# Fitting a two-helix minibinder to an SMI1/KNR4 family protein

The target is an SMI1/KNR4 family protein from Gammaproteobacteria, and the sequence shown may be one domain of it. The binder is a 94-residue minibinder. Every structure here is a model, and whether a swap helps, hurts or does nothing for binding is likewise a computed judgment, not a measurement.

Target sequence: MNLELKNKLKYLALLNAIIEPEWEYRYYSYNSKWGDAEEMASLRDGCGGEWFVWFYNESIAFKCTSPVDGLVDNFQTLKDKVPRDYSIFLNEPAFSMDMGSCIWFLNNDCWQKLGNSISDLPNPETIQKMKAKDFCEFVDEIYEQEINCDLVAKIFDGKFEIEMASKINPNIDLTCLKEELLEIGLST

Starting binder: GVREAFRTVKRQLRDIRDAVNEEAGEDYRHFYVESVEEVGDELIFIMVYFNPDLTLIVEVTVSIDTLEITLEIIEERETSDEDDEEFRRRFRRR

In silico complex, binder last:
Amino acid sequence: MNLELKNKLKYLALLNAIIEPEWEYRYYSYNSKWGDAEEMASLRDGCGGEWFVWFYNESIAFKCTSPVDGLVDNFQTLKDKVPRDYSIFLNEPAFSMDMGSCIWFLNNDCWQKLGNSISDLPNPETIQKMKAKDFCEFVDEIYEQEINCDLVAKIFDGKFEIEMASKINPNIDLTCLKEELLEIGLST
Amino acid sequence: GVREAFRTVKRQLRDIRDAVNEEAGEDYRHFYVESVEEVGDELIFIMVYFNPDLTLIVEVTVSIDTLEITLEIIEERETSDEDDEEFRRRFRRR
């Protein structure tokens, strides 16, 4: 579960960096150098919806803010139910931990889910099951672009090659993309 | 409906930025949404746009029924150390 989710999030961040080079308008991002033994995936929709997936050794946590699905009246009540082992995650300023819609944490390979149900943004379970076709539909809907789904499938299989980036985005700046790959933590 | 109004804003974020830049006469690359609220038949977003020199508070209103978007710059100020700190907190990178 942990490696499969982590790899999918890295591939999503890669694809989003290719398709939307301008960081502020990009949905998926991944930072493999978030901290010592810490990695972080994020999604931002530009309209107040956002989430973070936090990886620390074998621990995984998820925090989502979804205005469409609603915020919890007293978010601290959710935070108080999270094991103290997650204190780094719960105190991360970048995650806006004073408000939100839900917190999930992985316990014995099962998600413990606190707060509201989320339907407007993809959650970790949806992301793990995402197929190339699902991603291509997202690109059409959100980025208003059509991309080659066979290339997406190869990338989801871990077979990315740098020339695929130019086929997906003919205007891509490969020097900038290679810097994105270092942050994401994908070898060329 | 409400979901469609959110989706419309999501698709037009660049157009909204371009309109803000044109009205203000400045180039703002960074933004975040400070708040969003449903009021009657409208969604009202408070968006913060900024560069090293200037910070704008922009009210973006979208009609839930017609999906038409309007914007108004409601505050303009010099970017402070506090504004920079808020940005770093929201968008921290290592």

In the starting model, the binder's first helix carries much of the interface. Its F6 rests on the target's P67 and V68, V9 on C47, and L13 on Y25 and G46. Around these sit positive side chains facing target acids: R7 pairs with E141, K10 with D45 and D120, R11 with E144, and R14 and R17 with E22. The binder's first strand adds H30 and F31 near the target's E24 and Y25, V33 at C47 and G48, and V36 at P67. At the far end of the chain, F91 lies on W23 and R44, while R92 pairs with E92.

Each round applies one or more swaps to the best design so far, called the reference.

## First helix, first strand and tail

Round 1 swaps F to M at position 6, L to M at position 13 and V to T at position 36. The result is a far poorer predicted binder, so the reference stands. M6 trades the target's P67 for C47 but keeps V68, M13 keeps Y25 and G46, and T36 stays on P67 while bonding to the backbone of C47. These contacts do not explain so large a drop.

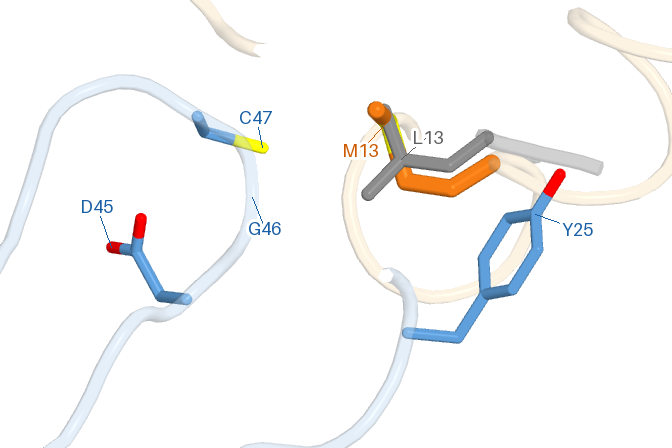
L to M at position 13, near the target's Y25, D45, G46 and C47, with the old side chain gray, the new one orange and the target blue. Dashes in these pictures mark polar contacts in a single prediction; the discussion ignores those that don't recur across predictions.

Round 2 swaps F to Y at position 6, R to E at position 89 and R to K at position 94. Predicted binding is about level, and the reference is kept. Y6 still covers P67 and V68 and adds hydrogen bonds to the target's D45 and to the backbone of C47 and G49. K94 gains salt bridges with E180 and E183 but sits near the like-charged R26, while R11 loses its salt bridge with E144. Gains and losses may simply cancel.

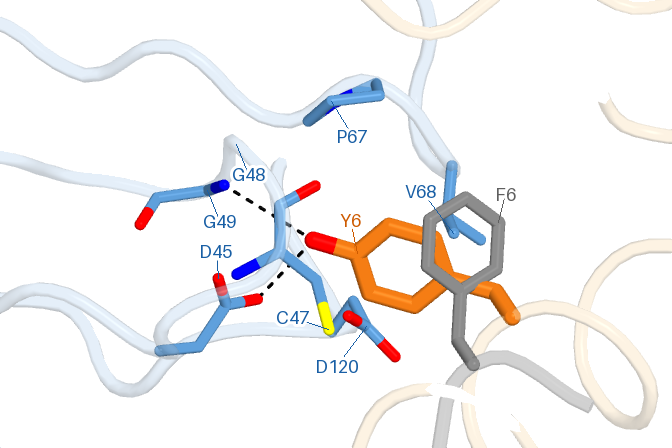
F to Y at position 6, beside the target's D45, C47, G48, G49, P67, V68 and D120.

Round 3 swaps R to K at position 7, R to F at position 29 and R to K at position 94. This design is about as good a predicted binder as the reference, which does not change. K7 keeps the salt bridge with the target's E141, as its matching charge would suggest. F29 only grazes E24, as R29 did, and K94 gives up W34 for a slight touch on K33.

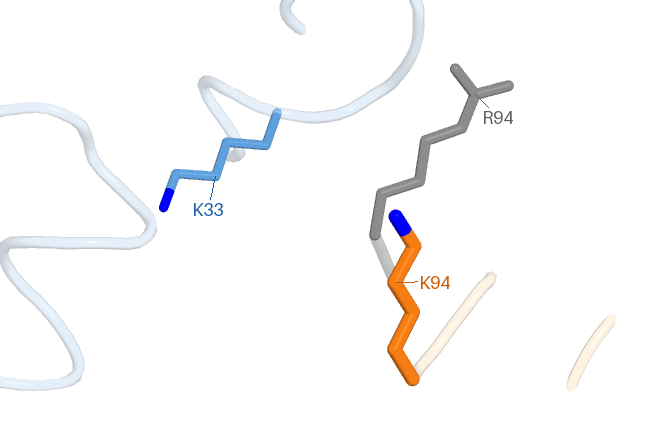
R to K at position 94, near the target's K33, with the old binder laid onto the new pose.

## Acidic edge and strand face

Round 4 swaps R to Q at position 14 and V to I at position 33. Together they make a far poorer predicted binder, and the reference remains. R14 forms salt bridges with the target's E20 and E22; Q14 keeps only a hydrogen bond to E20, along with its contact on Y25. I33 still covers C47 but moves from G48 to G46. Losing the positive charge beside two acids is a likely cause, though I33 may share the blame.

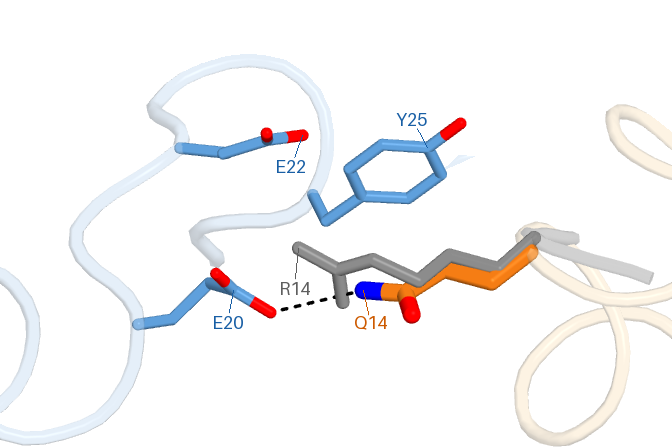
R to Q at position 14, facing the target's E20, E22 and Y25.

Round 5 swaps H to N at position 30, F to W at position 45 and F to D at position 87. There is no clear change in predicted binding, so the reference carries on. N30 loses the hydrogen bond that H30 makes to the target's E24, and D87 leaves the target altogether. W45 stays on C47 and adds a hydrogen bond to its backbone, which may offset those losses.

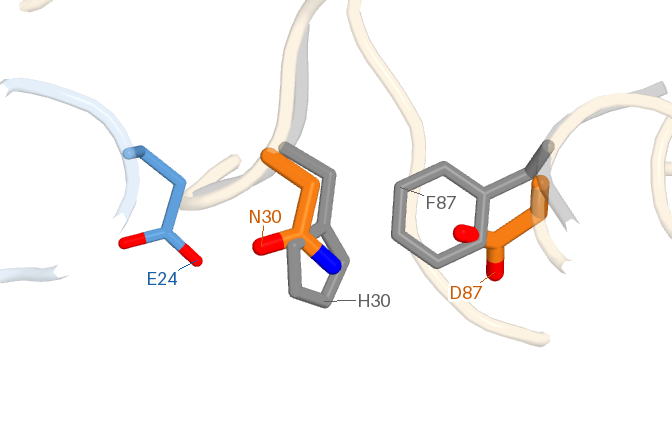
H to N at position 30 and F to D at position 87, near the target's E24.

Round 6 swaps R to K at position 14, P to E at position 52 and F to H at position 91. This is a better predicted binder, and all three swaps enter the reference. K14 keeps both salt bridges, with the target's E20 and E22, and still rests on Y25. H91 stays on W23 and R44 and adds a hydrogen bond to R44; E52, like P52, has no lasting contact. That new bond may help, but the three swaps are not separated.

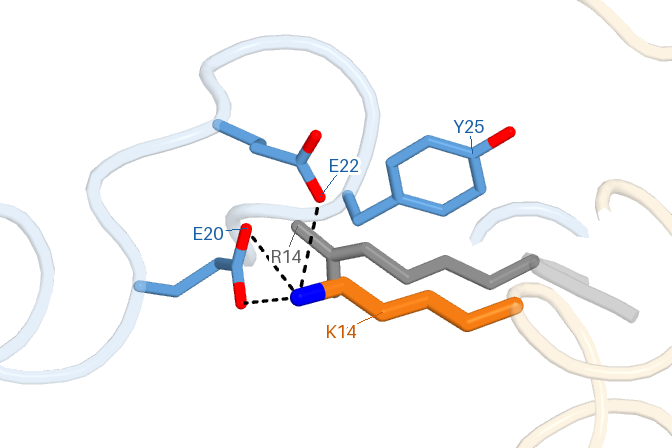
R to K at position 14, facing the target's E20, E22 and Y25.

## Outer face of helix 1 and the last helix

Round 7 swaps R to I at position 3, R to F at position 7 and V to L at position 9. The outcome is a predicted binder on a par with the reference, which stays put. I3 loses R3's salt bridges with the target's D69 and D120 and its hydrogen bond to S119. F7 gives up the salt bridge with E141 but lies against E141 and I142, and L9 keeps C47. Nonpolar contact may make up for the lost charge pairs.

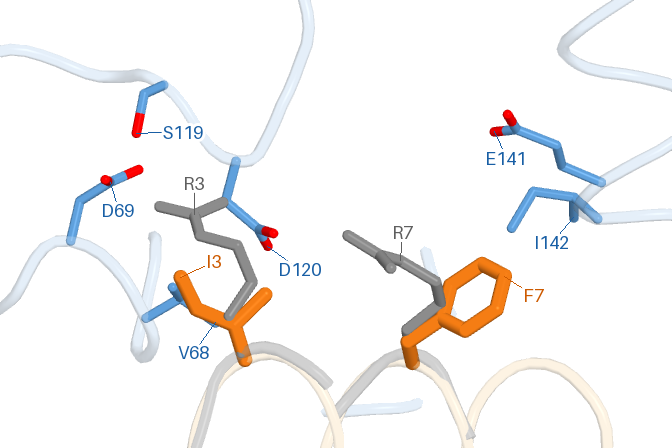
R to I at position 3 and R to F at position 7, near the target's V68, D69, S119, D120, E141 and I142.

Round 8 swaps R to L at position 7 and R to Y at position 90. The pair gives a better predicted binder, and both swaps join the reference. L7 drops the salt bridge with the target's E141 yet still leans on that residue. R90 only grazed R44 and E50, whereas Y90 settles on W23, and R89 gains a hydrogen bond to S96. Aromatic contact with W23 may contribute, but neither swap is tested alone.

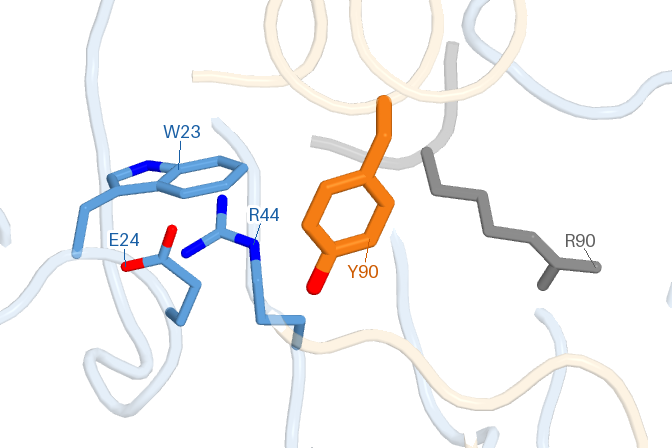
R to Y at position 90, near the target's W23, E24 and R44.

Round 9 swaps R to L at position 88 and R to G at position 92. What follows is a poorer predicted binder, and the reference holds. Position 88 has no lasting contact before or after. R92 rests on the target's W34 and pairs with E92; G92, with no side chain, can do neither. That loss is the likelier reason, even though Y90 gains hydrogen bonds to R44 and G46 as it leaves W23.

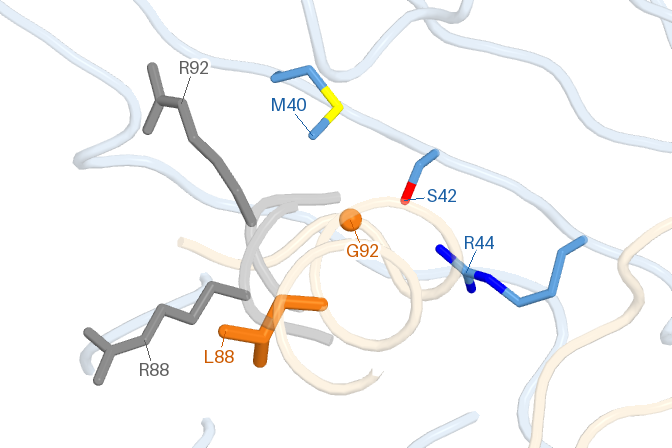
R to G at position 92 and R to L at position 88, near the target's M40, S42 and R44, with the old binder laid onto the new pose.

## Helix 1 beside E141 and E144

Round 10 swaps R to Y at position 11 and R to K at position 93. It yields a poorer predicted binder, leaving the reference as it was. In the reference, R11 pairs with the target's E144 and bonds to the backbone of E141. Y11 bonds to E141 but loses E144, while K93 grazes W34 just as R93 did. The missing positive charge at position 11 is the likelier cause.

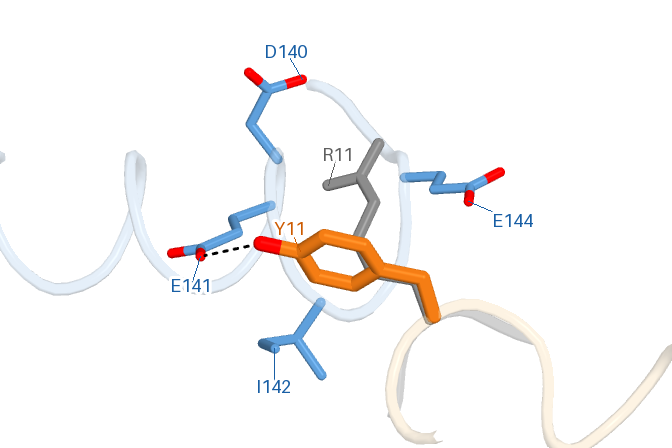
R to Y at position 11, near the target's D140, E141, I142 and E144.

Round 11 swaps R to F at position 11 and V to L at position 36. The new design is a far poorer predicted binder; the reference is unchanged. F11 only grazes the target's E141 and E144, with no charge to offer them. L36 still lies on P67, but F6 loses P67 and R3 loses its bond to S119. An uncharged ring facing acids probably hurts, though L36 may contribute.

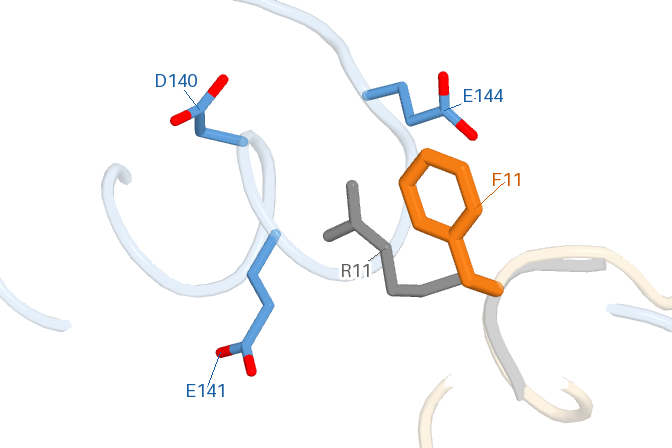
R to F at position 11, near the target's D140, E141 and E144.

## Surface around Y25 and G46

Round 12 swaps F to Y at position 6, L to W at position 13 and F to A at position 31. As a predicted binder it is far poorer, so nothing carries over. W13 touches more of the target than L13 does, adding R44 and D45 to Y25 and G46. A31, however, loses F31's hold on Y25 and G46, and Y6 trades P67 for C47. The small A31 may leave that surface less covered, but the three swaps cannot be told apart.

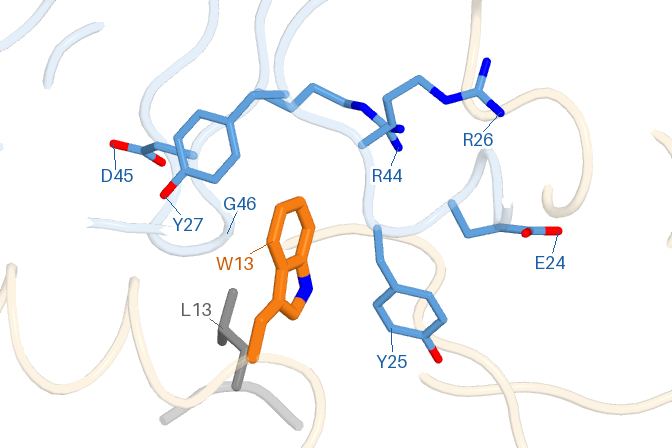
L to W at position 13, among the target's E24, Y25, R26, Y27, R44, D45 and G46.

## Position 11 and its distant partners

Round 13 swaps R to G at position 11, R to D at position 93 and R to K at position 94. Predicted binding is poorer, and the reference stays. G11 loses the salt bridge with the target's E144 and the bond to E141. Positions 93 and 94 make only slight contacts before and after. Lost charge at position 11 again fits, without being isolated.

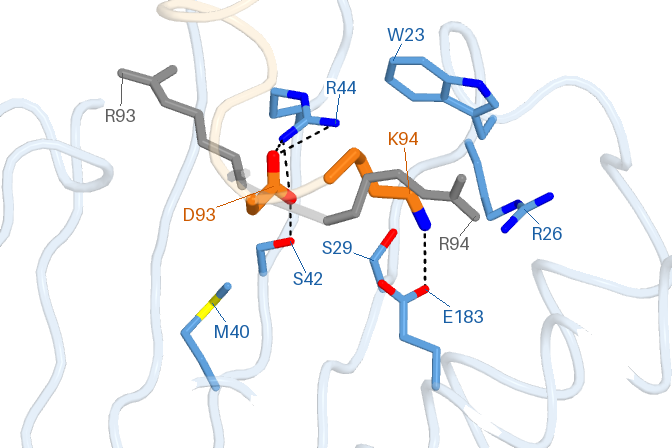
R to D at position 93 and R to K at position 94, near the target's W23, R26, S29, M40, S42, R44 and E183.

Round 14 swaps R to W at position 11 and V to L at position 33. The design proves a poorer predicted binder than the reference, which is retained. W11 lies on the target's E141 but cannot pair with E144. L33 keeps C47 and loses G46, while V36 comes away from P67. The lost charge may matter, as may the strand's weaker contacts.

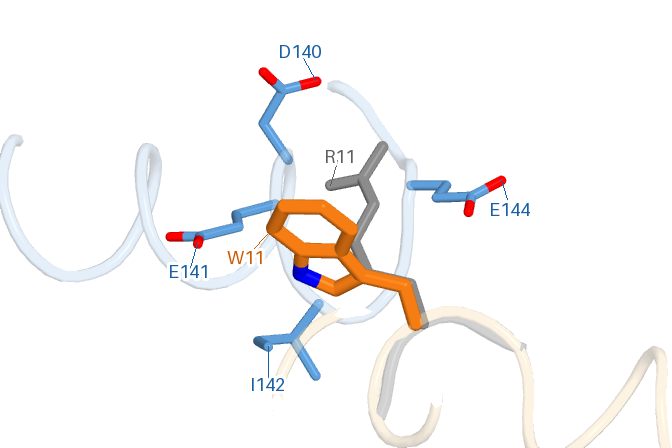
R to W at position 11, near the target's D140, E141, I142 and E144.

Round 15 swaps R to A at position 11 and R to E at position 93. Once more the product is a poorer predicted binder, and the reference is not replaced. A11 merely grazes the target's E141, I142 and E144, and E93 touches W34 and A94 only lightly. The short, uncharged A11 is the likelier weakness, though E93 also reverses a charge.

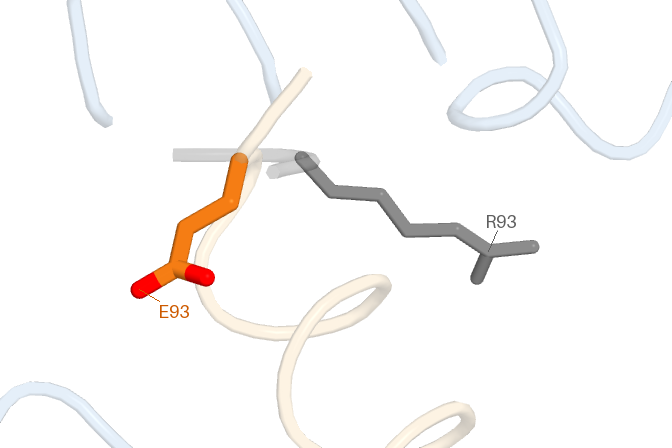
R to E at position 93, with the old binder laid onto the new pose and no target residue close enough to be drawn.

## Positions 7, 90 and 13

Round 16 swaps L to V at position 7, V to Y at position 36 and Y to F at position 90. Combined, they make a poorer predicted binder, and the reference persists. F90 keeps the target's W23 and reaches S42, R44 and F52, and Y36 adds G48 to P67. V7, being shorter, only grazes E141, which may be part of the cost. The wider contacts elsewhere do not rescue the design.

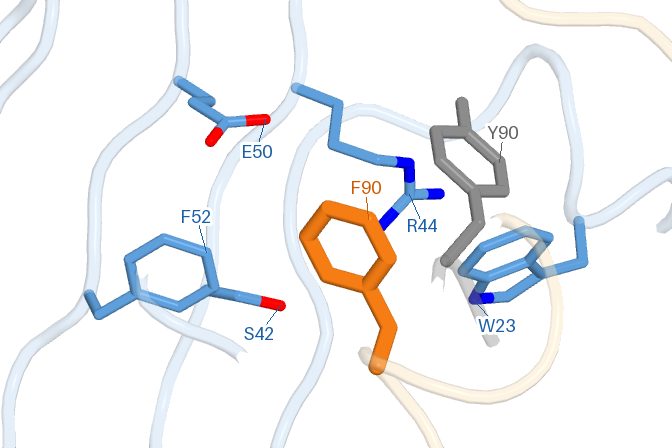
Y to F at position 90, near the target's W23, S42, R44, E50 and F52, with the old binder laid onto the new pose.

Round 17 swaps R to I at position 29 and Y to T at position 90. The two leave predicted binding about where it was, so the reference is kept. I29 grazes the target's E24 as R29 did. T90 gives up W23 for F52, which suggests that the aromatic contact at position 90 is not essential.

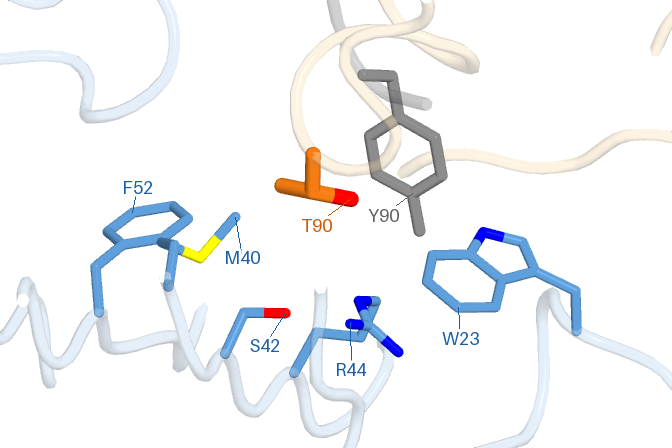
Y to T at position 90, near the target's W23, M40, S42, R44 and F52, with the old binder laid onto the new pose.

Round 18 swaps L to F at position 13 and R to Q at position 89. This makes a far poorer predicted binder, and the reference stands. Q89 keeps the hydrogen bond to the target's S96 but leaves A94. F13 stays on Y25 and loses G46, while the whole pose shifts and F6 comes off P67 and V68. The bulkier ring at position 13 may be what disturbs the fit.

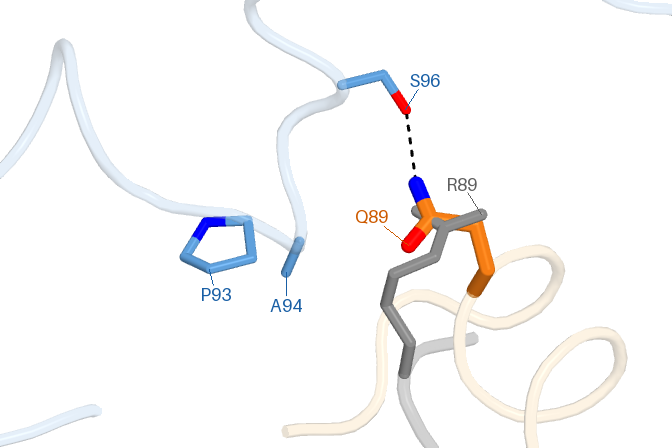
R to Q at position 89, near the target's P93, A94 and S96.

## The complete interface

The best design overall is the one from round 8. It differs from the start by R to L at position 7, R to K at position 14, P to E at position 52, R to Y at position 90 and F to H at position 91, and it is a far better predicted binder than the starting design.

Final binder: GVREAFLTVKRQLKDIRDAVNEEAGEDYRHFYVESVEEVGDELIFIMVYFNEDLTLIVEVTVSIDTLEITLEIIEERETSDEDDEEFRRYHRRR

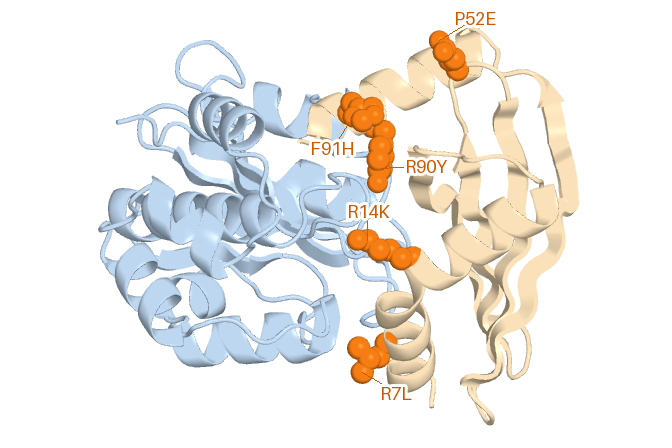
The whole final complex, with the target pale blue, the binder pale orange and the side chains that differ from the start shown as orange spheres.

## What this target wants from a binder

The predictions favor a nonpolar center ringed by positive charge. Near the target's Y25 and G46, keep L at position 13: M, W and F all come out far poorer, though always in company. Keep V at positions 33 and 36, by C47 and P67, since every replacement tried there sits in a poorer design. F at position 6 suits P67 and V68; Y is tolerated in one combination but not in another.

Opposite the acids, position 14 wants a positive side chain for E20 and E22, and K serves well. Position 11 is best left as R, facing E141 and E144: five uncharged replacements all accompany poorer predictions. Its salt bridge with E144 also lapses in two level rounds, however, so that one contact is not the whole story. R at position 92, by W34 and E92, also looks worth keeping.

Other positions are more forgiving. Position 7 accepts K or F without clear change, and L appears in the best design. At position 90, Y is in the best design, but T does about as well. The main things to avoid are removing positive charge near the acids and reshaping the nonpolar center, even when a new side chain seems to touch more of the target.